# A nanobody against the strands of glycine cleavage protein H

How do you grip a surface where charged and greasy side chains lie side by side? On this face of glycine cleavage system protein H, from an unclassified Desulfovibrio, arginine, glutamate and aspartate mingle with valine, methionine and proline. A binder has to cover the nonpolar parts without stranding the polar ones away from water.

Our target is: MSLIPEDLRYSKDHMWVRMKDGEAVIGVTDYAQAQMDGITYMRIPSAGSHLAVGEVCGMVESSKPTKDLICPVKGEVAEANVALDSTPELCNKDPYGKGWILRIKTVEAPKDLMDAAAYADFCKTASK

Our starting nanobody is: EVQLVESGGGLVQAGGSLRLSCVASGITIEGGFLAWYRQPPGNERDWVATIIDDYTSYADSVKGRFTVSRDNAKNTLYLQMNSLEPEDTATYYCWDLDNAIWGQGTLVTVSS

Backbone model:
């Protein structure tokens, strides 16, 4: 089944968030990458861009229709994972590690994120 | 040298339409990752719409009323705003998320 690390937080748009020292690292969950039937292309913003919660922060192409990446935190992009330009399958193979997408400097704690147990339950009911 | 310049704002009656333009110079916006934001008076900036190449996405508050588009020959991003409401009153900004730059904004006022 889908891997859901217990030390992360999760959005209803299937993004994971790792918080540390006023920064958030985000990416797609193992559940999300599996539902996309493998990721083949990603478009993400450059460092220096500001993002709001709920804003489109990228797009993903796979064998399925193009899907929005929905930003789960508010802040400024400190770093974008440039490896995904040539190797987007890192999101499939290692979604919580090398498949990270953006590191974002945040000024406020994100709200309305789920813990792993709540996200697991969410995925059971939102299997679409 | 690299600039985004918004225009087309103004005063419009509720129910009316406006088209905003964002002209880029120093960069080519073809295939680009751009967005429109707005800042209502006294409030934070809100996301309005995004275009990535030909893929578009909209905030719920503007779906069906606003359309983002791009004219590559004119190096210009557009926001067509229909059925305007007083709550659409804001300064509208265009952002280029590939280059992390934004414009100076154009004011839209919708009177009731």
């Amino acid at each position: 089944m889908s891997l859901i690390p217990e030390d992360l937080r999760y959005s209803k748009d299937h993004m994971w968030v790792r918080m540390k020292d006023g920064e958030a690292v985000i990416g797609v969950t193992d559940y999300a990458q599996a539902q996309m039937d493998g990721i083949t292309y990603m478009r993400i913003p450059s460092a220096g861009s500001h993002l709001a919660v709920g804003e489109v922060c990228g797009m993903v192409e796979s064998s399925k229709p193009t899907k929005d990446l929905i930003c789960p935190v508010k802040g400024e992009v400190a770093e974008a994972n440039v490896a995904l330009d040539s190797t987007p399958e890192l999101c499939n193979k290692d979604p919580y590690g090398k498949g990270w997408i953006l590191r974002i400097k945040t000024v406020e704690a994100p709200k309305d994120l789920m813990d792993a147990a709540a996200y697991a339950d969410f995925c059971k009911t939102a299997s679409k | 040298e690299v600039q985004l310049v918004e225009s087309g704002g103004g005063l419009v009656q509720a129910g009316g339409s406006l088209r905003l333009s964002c002209v880029a110079s120093g960069i080519t916006i073809e295939g680009g990752f751009l967005a429109w934001y707005r800042q209502p008076p006294g409030n934070e900036r809100d996301w309005v719409a995004t275009i990535i190449d030909d893929y578009t996405s909209y905030a719920d508050s503007v779906k069906g009323r606003f359309t983002v588009s791009r004219d590559n020959a004119k190096n210009t991003l557009y926001l067509q705003m229909n059925s305007l409401e007083p709550e659409d009153t804001a300064t509208y900004y265009c952002w280029d998320l590939d280059n992390a730059i934004w414009g100076q904004g154009t004011l839209v006022t919708v009177s009731s």

Every structure here is a computed model, and every binding outcome is a prediction, with nothing measured. Numbering runs sequentially along each chain, without antibody conventions. We mutate only the binder, and compare each mutant with the best so far, the working design.

## CDR1 and CDR3 around the proline loop

We begin with Phe33 to Tyr and Ala100 to Val. Phe33 rests against the target's Arg43, Ile44, Pro45, Cys57 and Gly58, and Ala100 against its Gly48. This mutant is predicted to bind more strongly than the starting nanobody, and becomes the working design.

Tyr33 gives up Cys57 but hydrogen bonds to the backbone of Gly58, while Val100 also reaches the target's Ser46. Either could help. Elsewhere, the binder's Ser57 replaces its Thr50 against the target's Val56.

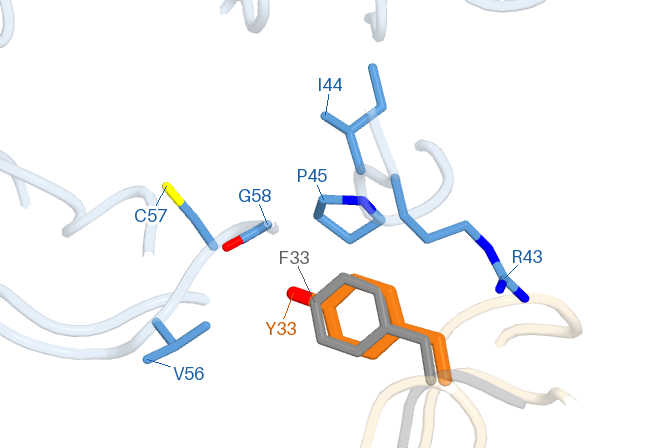
Phe33 to Tyr, with the old side chain gray, the new one orange, and target residues including Arg43, Pro45 and Gly58 blue. These views use one predicted model apiece and draw its polar contacts as dashes; the text goes by what most predictions agree on, which may be fewer bonds.

## CDR2 along the strands

Now take Ser57 to Gln and Val100 to Thr. Ser57 touches the target's Val56 and hydrogen bonds to its Asp68; Val100 lies against its Ser46 and Gly48. If you make these mutations, predicted binding drops steeply.

No reliable complex emerges. Glutamine may be too long, or threonine too polar, and we cannot separate the two.

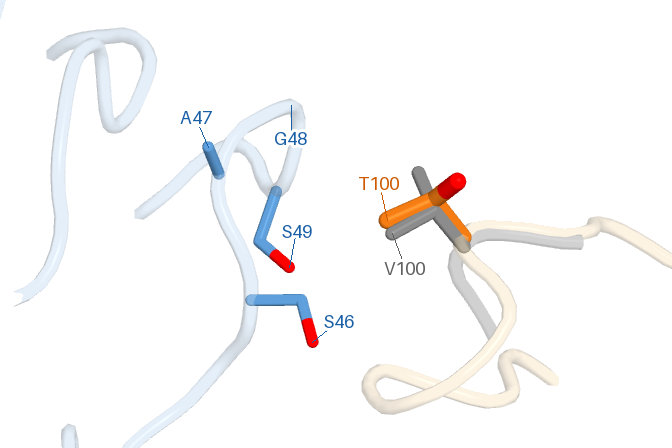
Val100 to Thr, overlaid on the earlier pose, beside target Ser46 and Gly48.

Consider Tyr55 to Ile with Ser57 to Ile. Both original residues hydrogen bond to the target's Asp68, and Tyr55 also leans on its Thr66. Were the binder to take on this pair, the expected result would be a large loss of binding.

The model finds no convincing placement. Plausibly, two branched hydrocarbons are poor substitutes for a flat ring and a small polar residue beside a carboxylate.

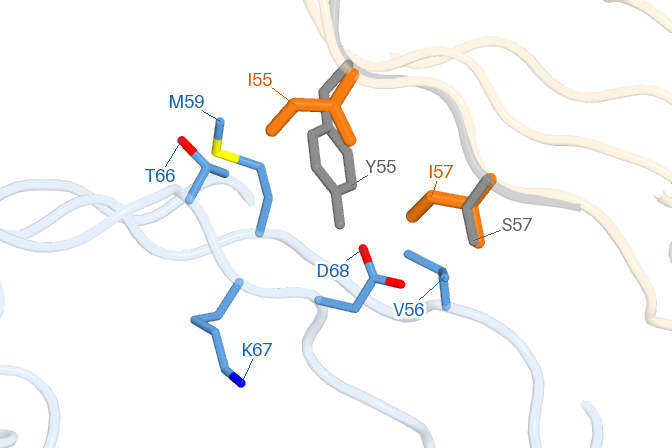
Tyr55 to Ile and Ser57 to Ile, overlaid on the earlier pose, near target Val56, Thr66 and Asp68.

Tyr55 to Phe removes just the hydroxyl that bonds to the target's Asp68. After this mutation, the binder shows a large loss in predicted affinity relative to the working design.

Its position on the target becomes uncertain. With only one change, we can infer that the hydroxyl matters among these particular neighbors.

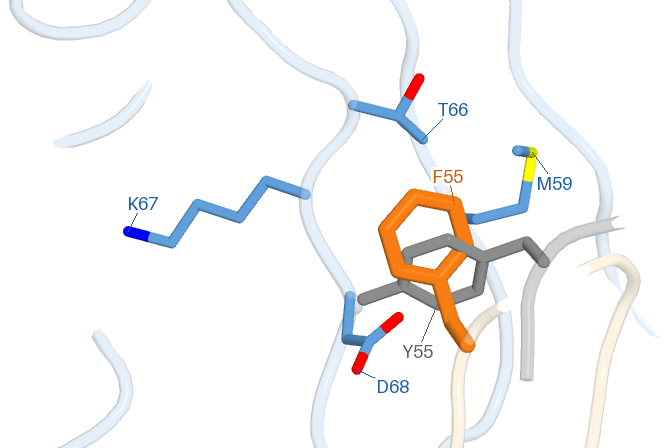
Tyr55 to Phe, with target Met59, Thr66, Lys67 and Asp68.

## The loops around Arg43

Here we combine Ile52 to Val, Ser57 to Ile and Leu97 to Ser. Ile52 covers the target's Arg43, Gly58 and Met59, and Ser57 meets its Val56 and Asp68. Leu97 sits against the target's Pro45 and Ser49, with backbone bonds to its Ser46. Following these mutations, the binder is expected to hold far less tightly.

We get no dependable pose. Shrinking two hydrophobic residues may leave gaps, though the change at 57 could also be responsible.

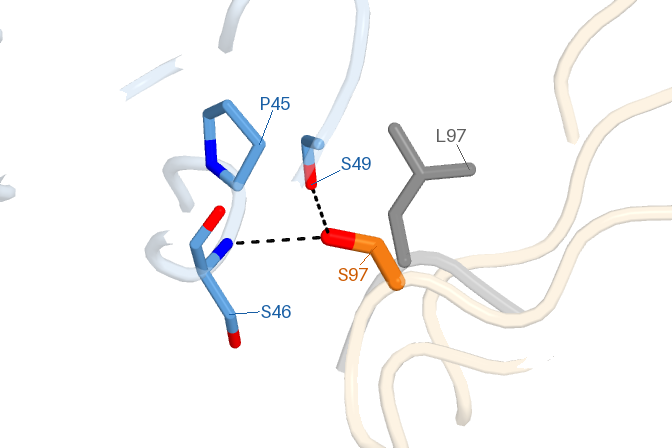
Leu97 to Ser, with target Pro45, Ser46 and Ser49.

In CDR1 we try Gly32 to Arg and Tyr33 to Asn. Gly32 only grazes the target's Arg43, while Tyr33 spans its Arg43 to Pro45 and bonds to its Gly58. This mutant is predicted to bind much more weakly than the working design.

The complex is unresolved. Likely liabilities are the missing ring and a new positive charge near the target's arginine.

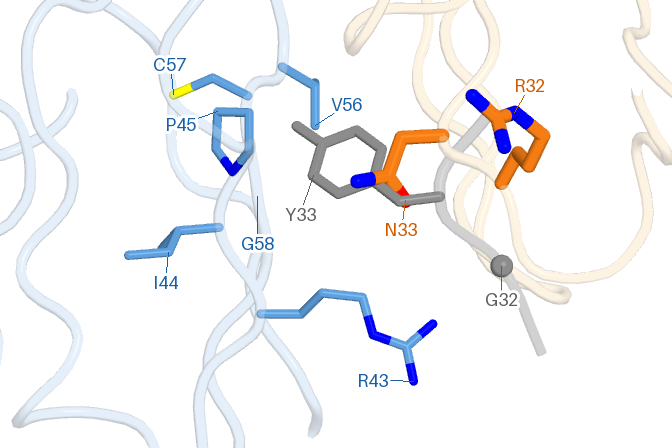
Tyr33 to Asn and Gly32 to Arg, near target Arg43, Pro45 and Gly58.

Next come Gly31 to Trp, Tyr55 to Lys and Asp98 to Tyr. Gly31 makes a backbone hydrogen bond to the target's Arg43, Asp98 forms a salt bridge with that same arginine, and Tyr55 bonds to the target's Asp68. If you make all three, computed binding goes sharply down.

No clear arrangement appears. Tyrosine cannot replace the charge of Asp98, which is one possible cause among several.

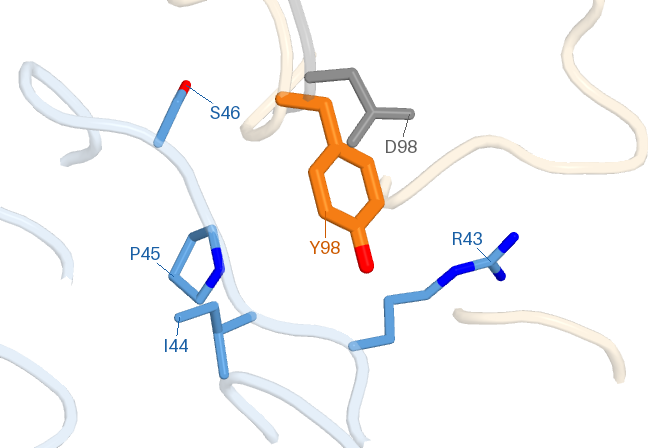
Asp98 to Tyr, with target Arg43, Pro45 and Ser46.

Now Asp53 to Gln, at a CDR2 position with no consistent target contact. Were the binder to take on this mutation, the predicted result would be an improvement in binding. We carry Gln53 into the working design.

The glutamine hydrogen bonds to the target's Tyr41. Its extra reach probably allows this, although removing a negative charge may also help.

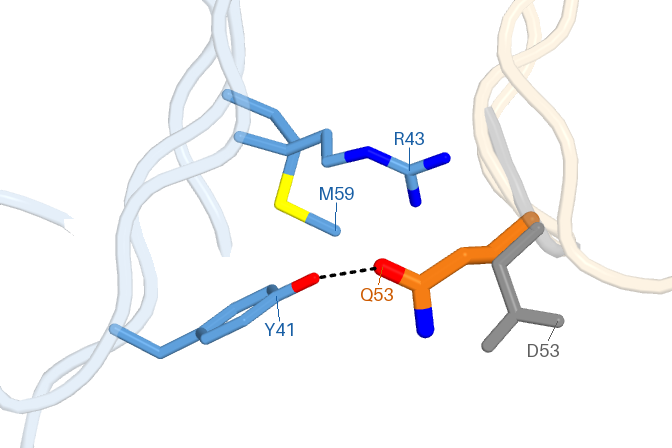
Asp53 to Gln, with target Tyr41, Arg43 and Met59.

We turn to Tyr33 to His, Ser57 to Asp and Val100 to Thr. Tyr33 covers the target's Arg43 to Pro45, Ser57 now touches only its Val56, and Val100 meets its Ser46 and Gly48. After these mutations, modelled affinity falls far below that of the working design.

There is no trustworthy pose. All three replacements are more polar, and the aspartate may be repelled by the target's nearby Glu55 and Asp68.

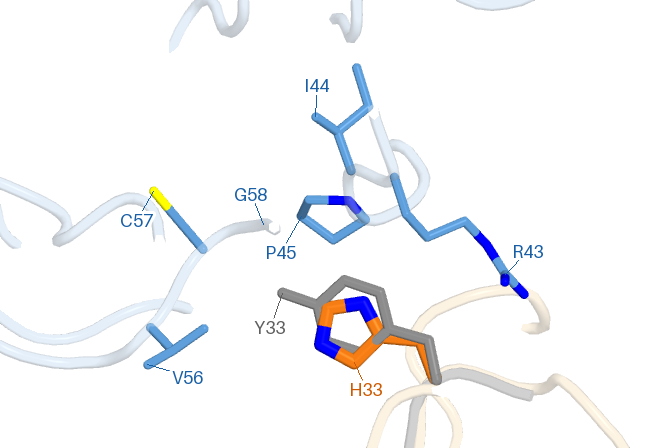
Tyr33 to His, overlaid on the earlier pose, near target Arg43, Pro45 and Gly58.

Take Gly31 to Val and Leu97 to Val. Gly31 bonds to the target's Arg43; Leu97 contacts its Pro45 and Ser49 and pairs backbones with its Ser46. Following this change, the binder is predicted to bind much less tightly.

Val31 keeps the backbone bond. Val97 still touches Pro45, but loses the Ser46 pairing and trades packing on Ser49 for a backbone bond. The shorter, branched residue may seat CDR3 poorly, though we cannot clear Val31.

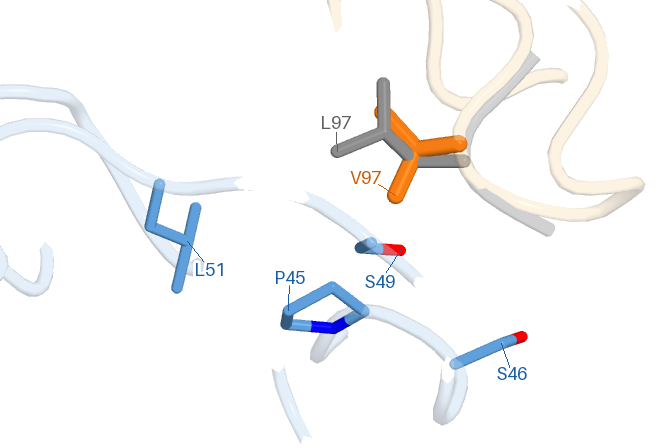
Leu97 to Val, with target Pro45, Ser46 and Ser49.

## The methionine patch and its surroundings

Our next pair is Ile52 to Leu and Ser57 to Asp. Ile52 lies across the target's Arg43, Gly58 and Met59, and Ser57 touches its Val56. This mutant is expected to bind far more weakly than the working design.

The nanobody docks differently: Leu52 retains only Met59, and Asp57 has no lasting contact. Charge repulsion at 57 could explain the shift, so this is no verdict on leucine itself.

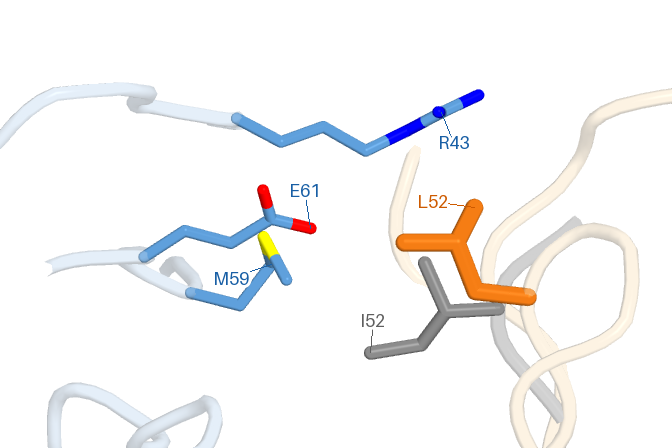
Ile52 to Leu, with the old binder overlaid on the new pose, near target Arg43, Met59 and Glu61.

Consider Gly31 to Tyr, Gln53 to Tyr and Asp98 to Glu. Gly31 and Asp98 hold the target's Arg43, and Gln53 bonds to its Tyr41. If you make these mutations, predicted binding falls a long way.

The model cannot settle on a complex. Glutamate preserves the charge, but its extra length may misplace it, or the two new rings may crowd the interface.

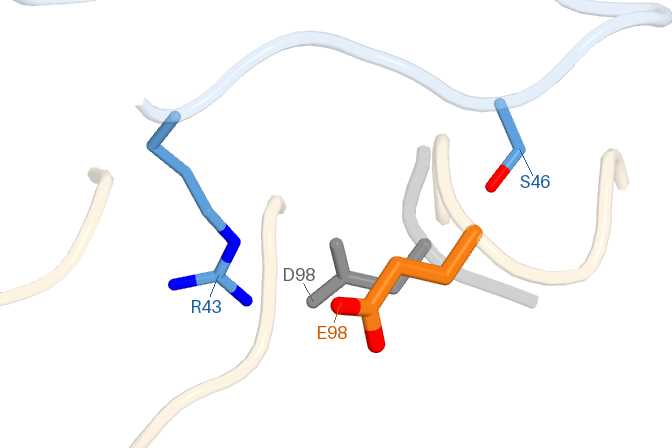
Asp98 to Glu, overlaid on the earlier pose, with target Arg43 and Ser46.

Now Gly32 to Ala, Ile52 to Val and Thr56 to Ile. Gly32 brushes the target's Arg43, Ile52 covers its Arg43, Gly58 and Met59, and Thr56 has no regular partner. Were the binder to adopt these, we would expect a severe loss of binding.

No credible pose remains to explain why. Perhaps the loop needs glycine's flexibility, or valine is too short.

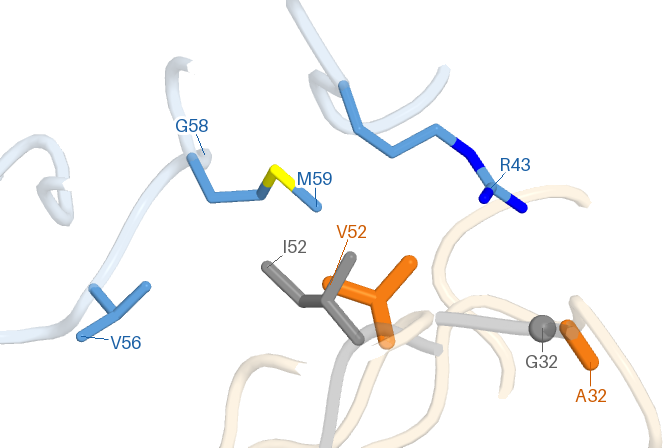
Ile52 to Val and Gly32 to Ala, overlaid on the earlier pose, near target Arg43, Gly58 and Met59.

Here we have Tyr33 to Leu, Ile52 to Val and Tyr55 to Trp. The original residues cover the target's Arg43 to Pro45, its Gly58 and Met59, and its Thr66 and Asp68. After these mutations, the binder shows a major loss in computed affinity.

Trp55 keeps a bond to Asp68 and adds the target's Met59 and Lys67, while the binder's Thr50 gains the target's Val56. But Leu33 touches only the target's Pro45 and Cys57, Val52 loses Gly58, and Gln53 loses Tyr41. Thinner packing at the center seems to outweigh the gains.

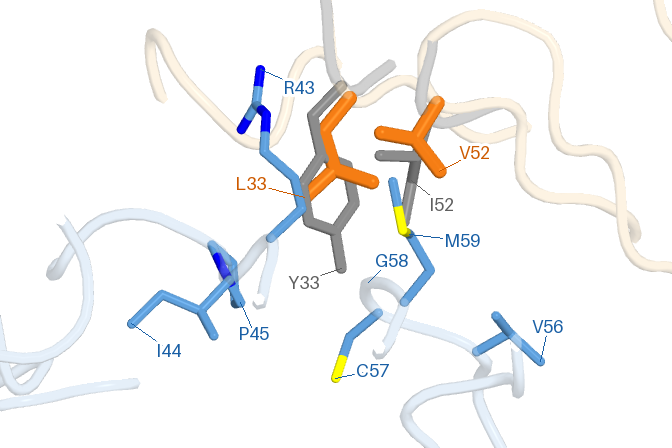
Tyr33 to Leu and Ile52 to Val, with target Arg43, Pro45, Cys57 and Met59.

We try Ile52 to Val, Tyr55 to Ile and Asp98 to Ile. These positions meet the target's Met59 patch, Asp68 and Arg43, respectively. Following the three mutations, the binder is predicted to grip far less tightly.

Its placement is doubtful. Two target charges lose their polar partners and position 52 shrinks, any of which could contribute.

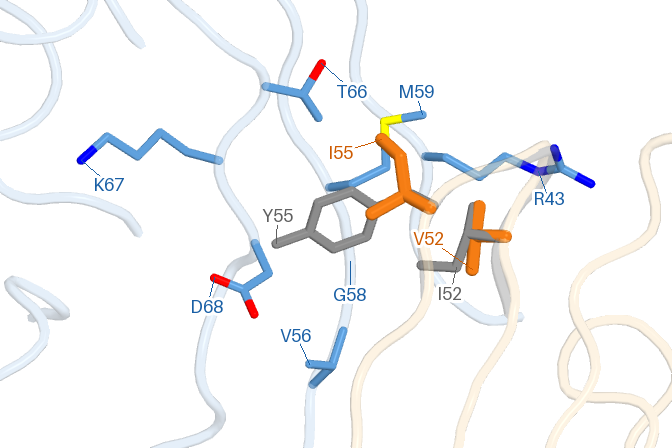
Ile52 to Val and Tyr55 to Ile, overlaid on the earlier pose, near target Arg43, Met59 and Asp68.

## The rim and the center

Take Ser57 to Val and Val100 to Tyr. Ser57 rests on the target's Val56, and Val100 on its Ser46 and Gly48. This mutant is predicted to bind much more weakly than the working design.

We have no firm pose to inspect. Both side chains grow, so crowding is a reasonable guess.

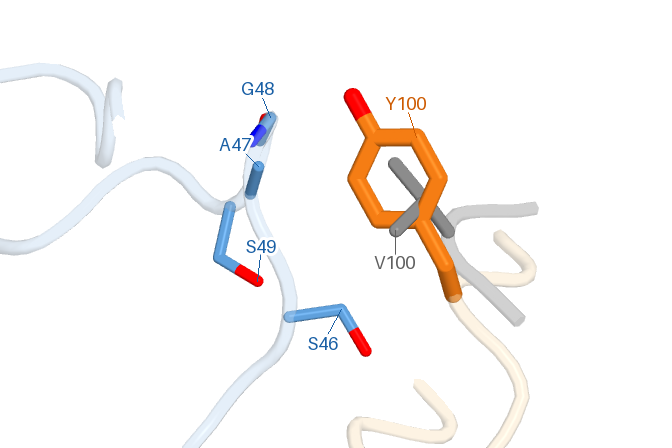
Val100 to Tyr, with target Ser46, Ala47, Gly48 and Ser49.

Now combine Tyr33 to Phe, Ile52 to Leu and Tyr55 to Phe. The tyrosines hydrogen bond to the target's Gly58 and Asp68, respectively, and Ile52 covers its Arg43, Gly58 and Met59. If you make these mutations, predicted binding goes up, and this becomes the working design.

Both hydrogen bonds disappear, but all three new side chains reach the target's Val56, and Phe55 adds its Met59 and Lys67. The binder's Thr50 takes over the target's Glu55 from Tyr37, and the salt bridge from binder Glu44 to target Lys74 is lost. Phe55 fared badly alone, as did Leu52 alongside Asp57. Together with Phe33, they appear to form a hydrophobic cluster that repays the lost bonds.

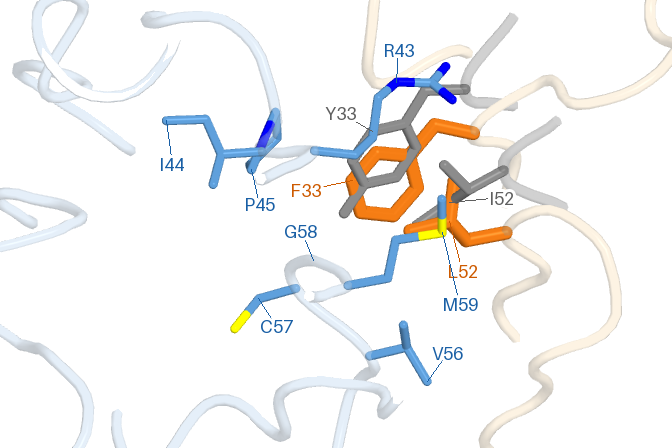
Tyr33 to Phe and Ile52 to Leu, with target Pro45, Val56, Gly58 and Met59.

## What this surface asks for

The best design overall is: EVQLVESGGGLVQAGGSLRLSCVASGITIEGGFLAWYRQPPGNERDWVATILQDFTSYADSVKGRFTVSRDNAKNTLYLQMNSLEPEDTATYYCWDLDNVIWGQGTLVTVSS

It carries Leu52, Gln53, Phe55 and Val100, with position 33 back to phenylalanine. It is predicted to bind far better than the start, through a confidently modelled interface.

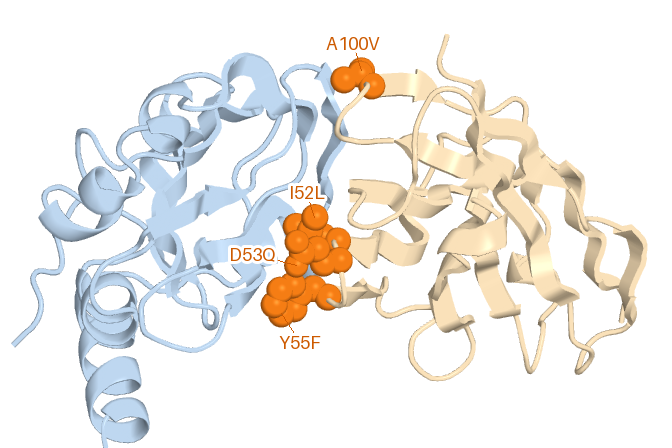
The whole final complex, with the target pale blue, the binder pale orange, and side chains that differ from the start as orange spheres.

The predictions favor a hydrophobic center: an aromatic ring at binder position 33, leucine at 52 and phenylalanine at 55, converging on the target's Val56 and covering its Pro45, Gly58 and Met59. Treat these as a set, since with Tyr33 and Ile52 in place, position 55 prefers tyrosine.

Around that center, they favor keeping Gly31 and Asp98 on the target's Arg43, and Leu97 on its Pro45 with a backbone bond to its Ser46. Small, polar Ser57 suits the target's Glu55 and Val56, and compact Val100 suits its Gly48. Neutral Gln53 is preferred to aspartate, and ends up against the target's Met59.

They disfavor mutants that replace the glycines at 31 or 32, put a small or aliphatic residue at 33, shorten 52 or 97, enlarge or charge 57, or alter Asp98. Those warnings come from combined mutations, so each is a caution about a position, with its individual cost still unknown.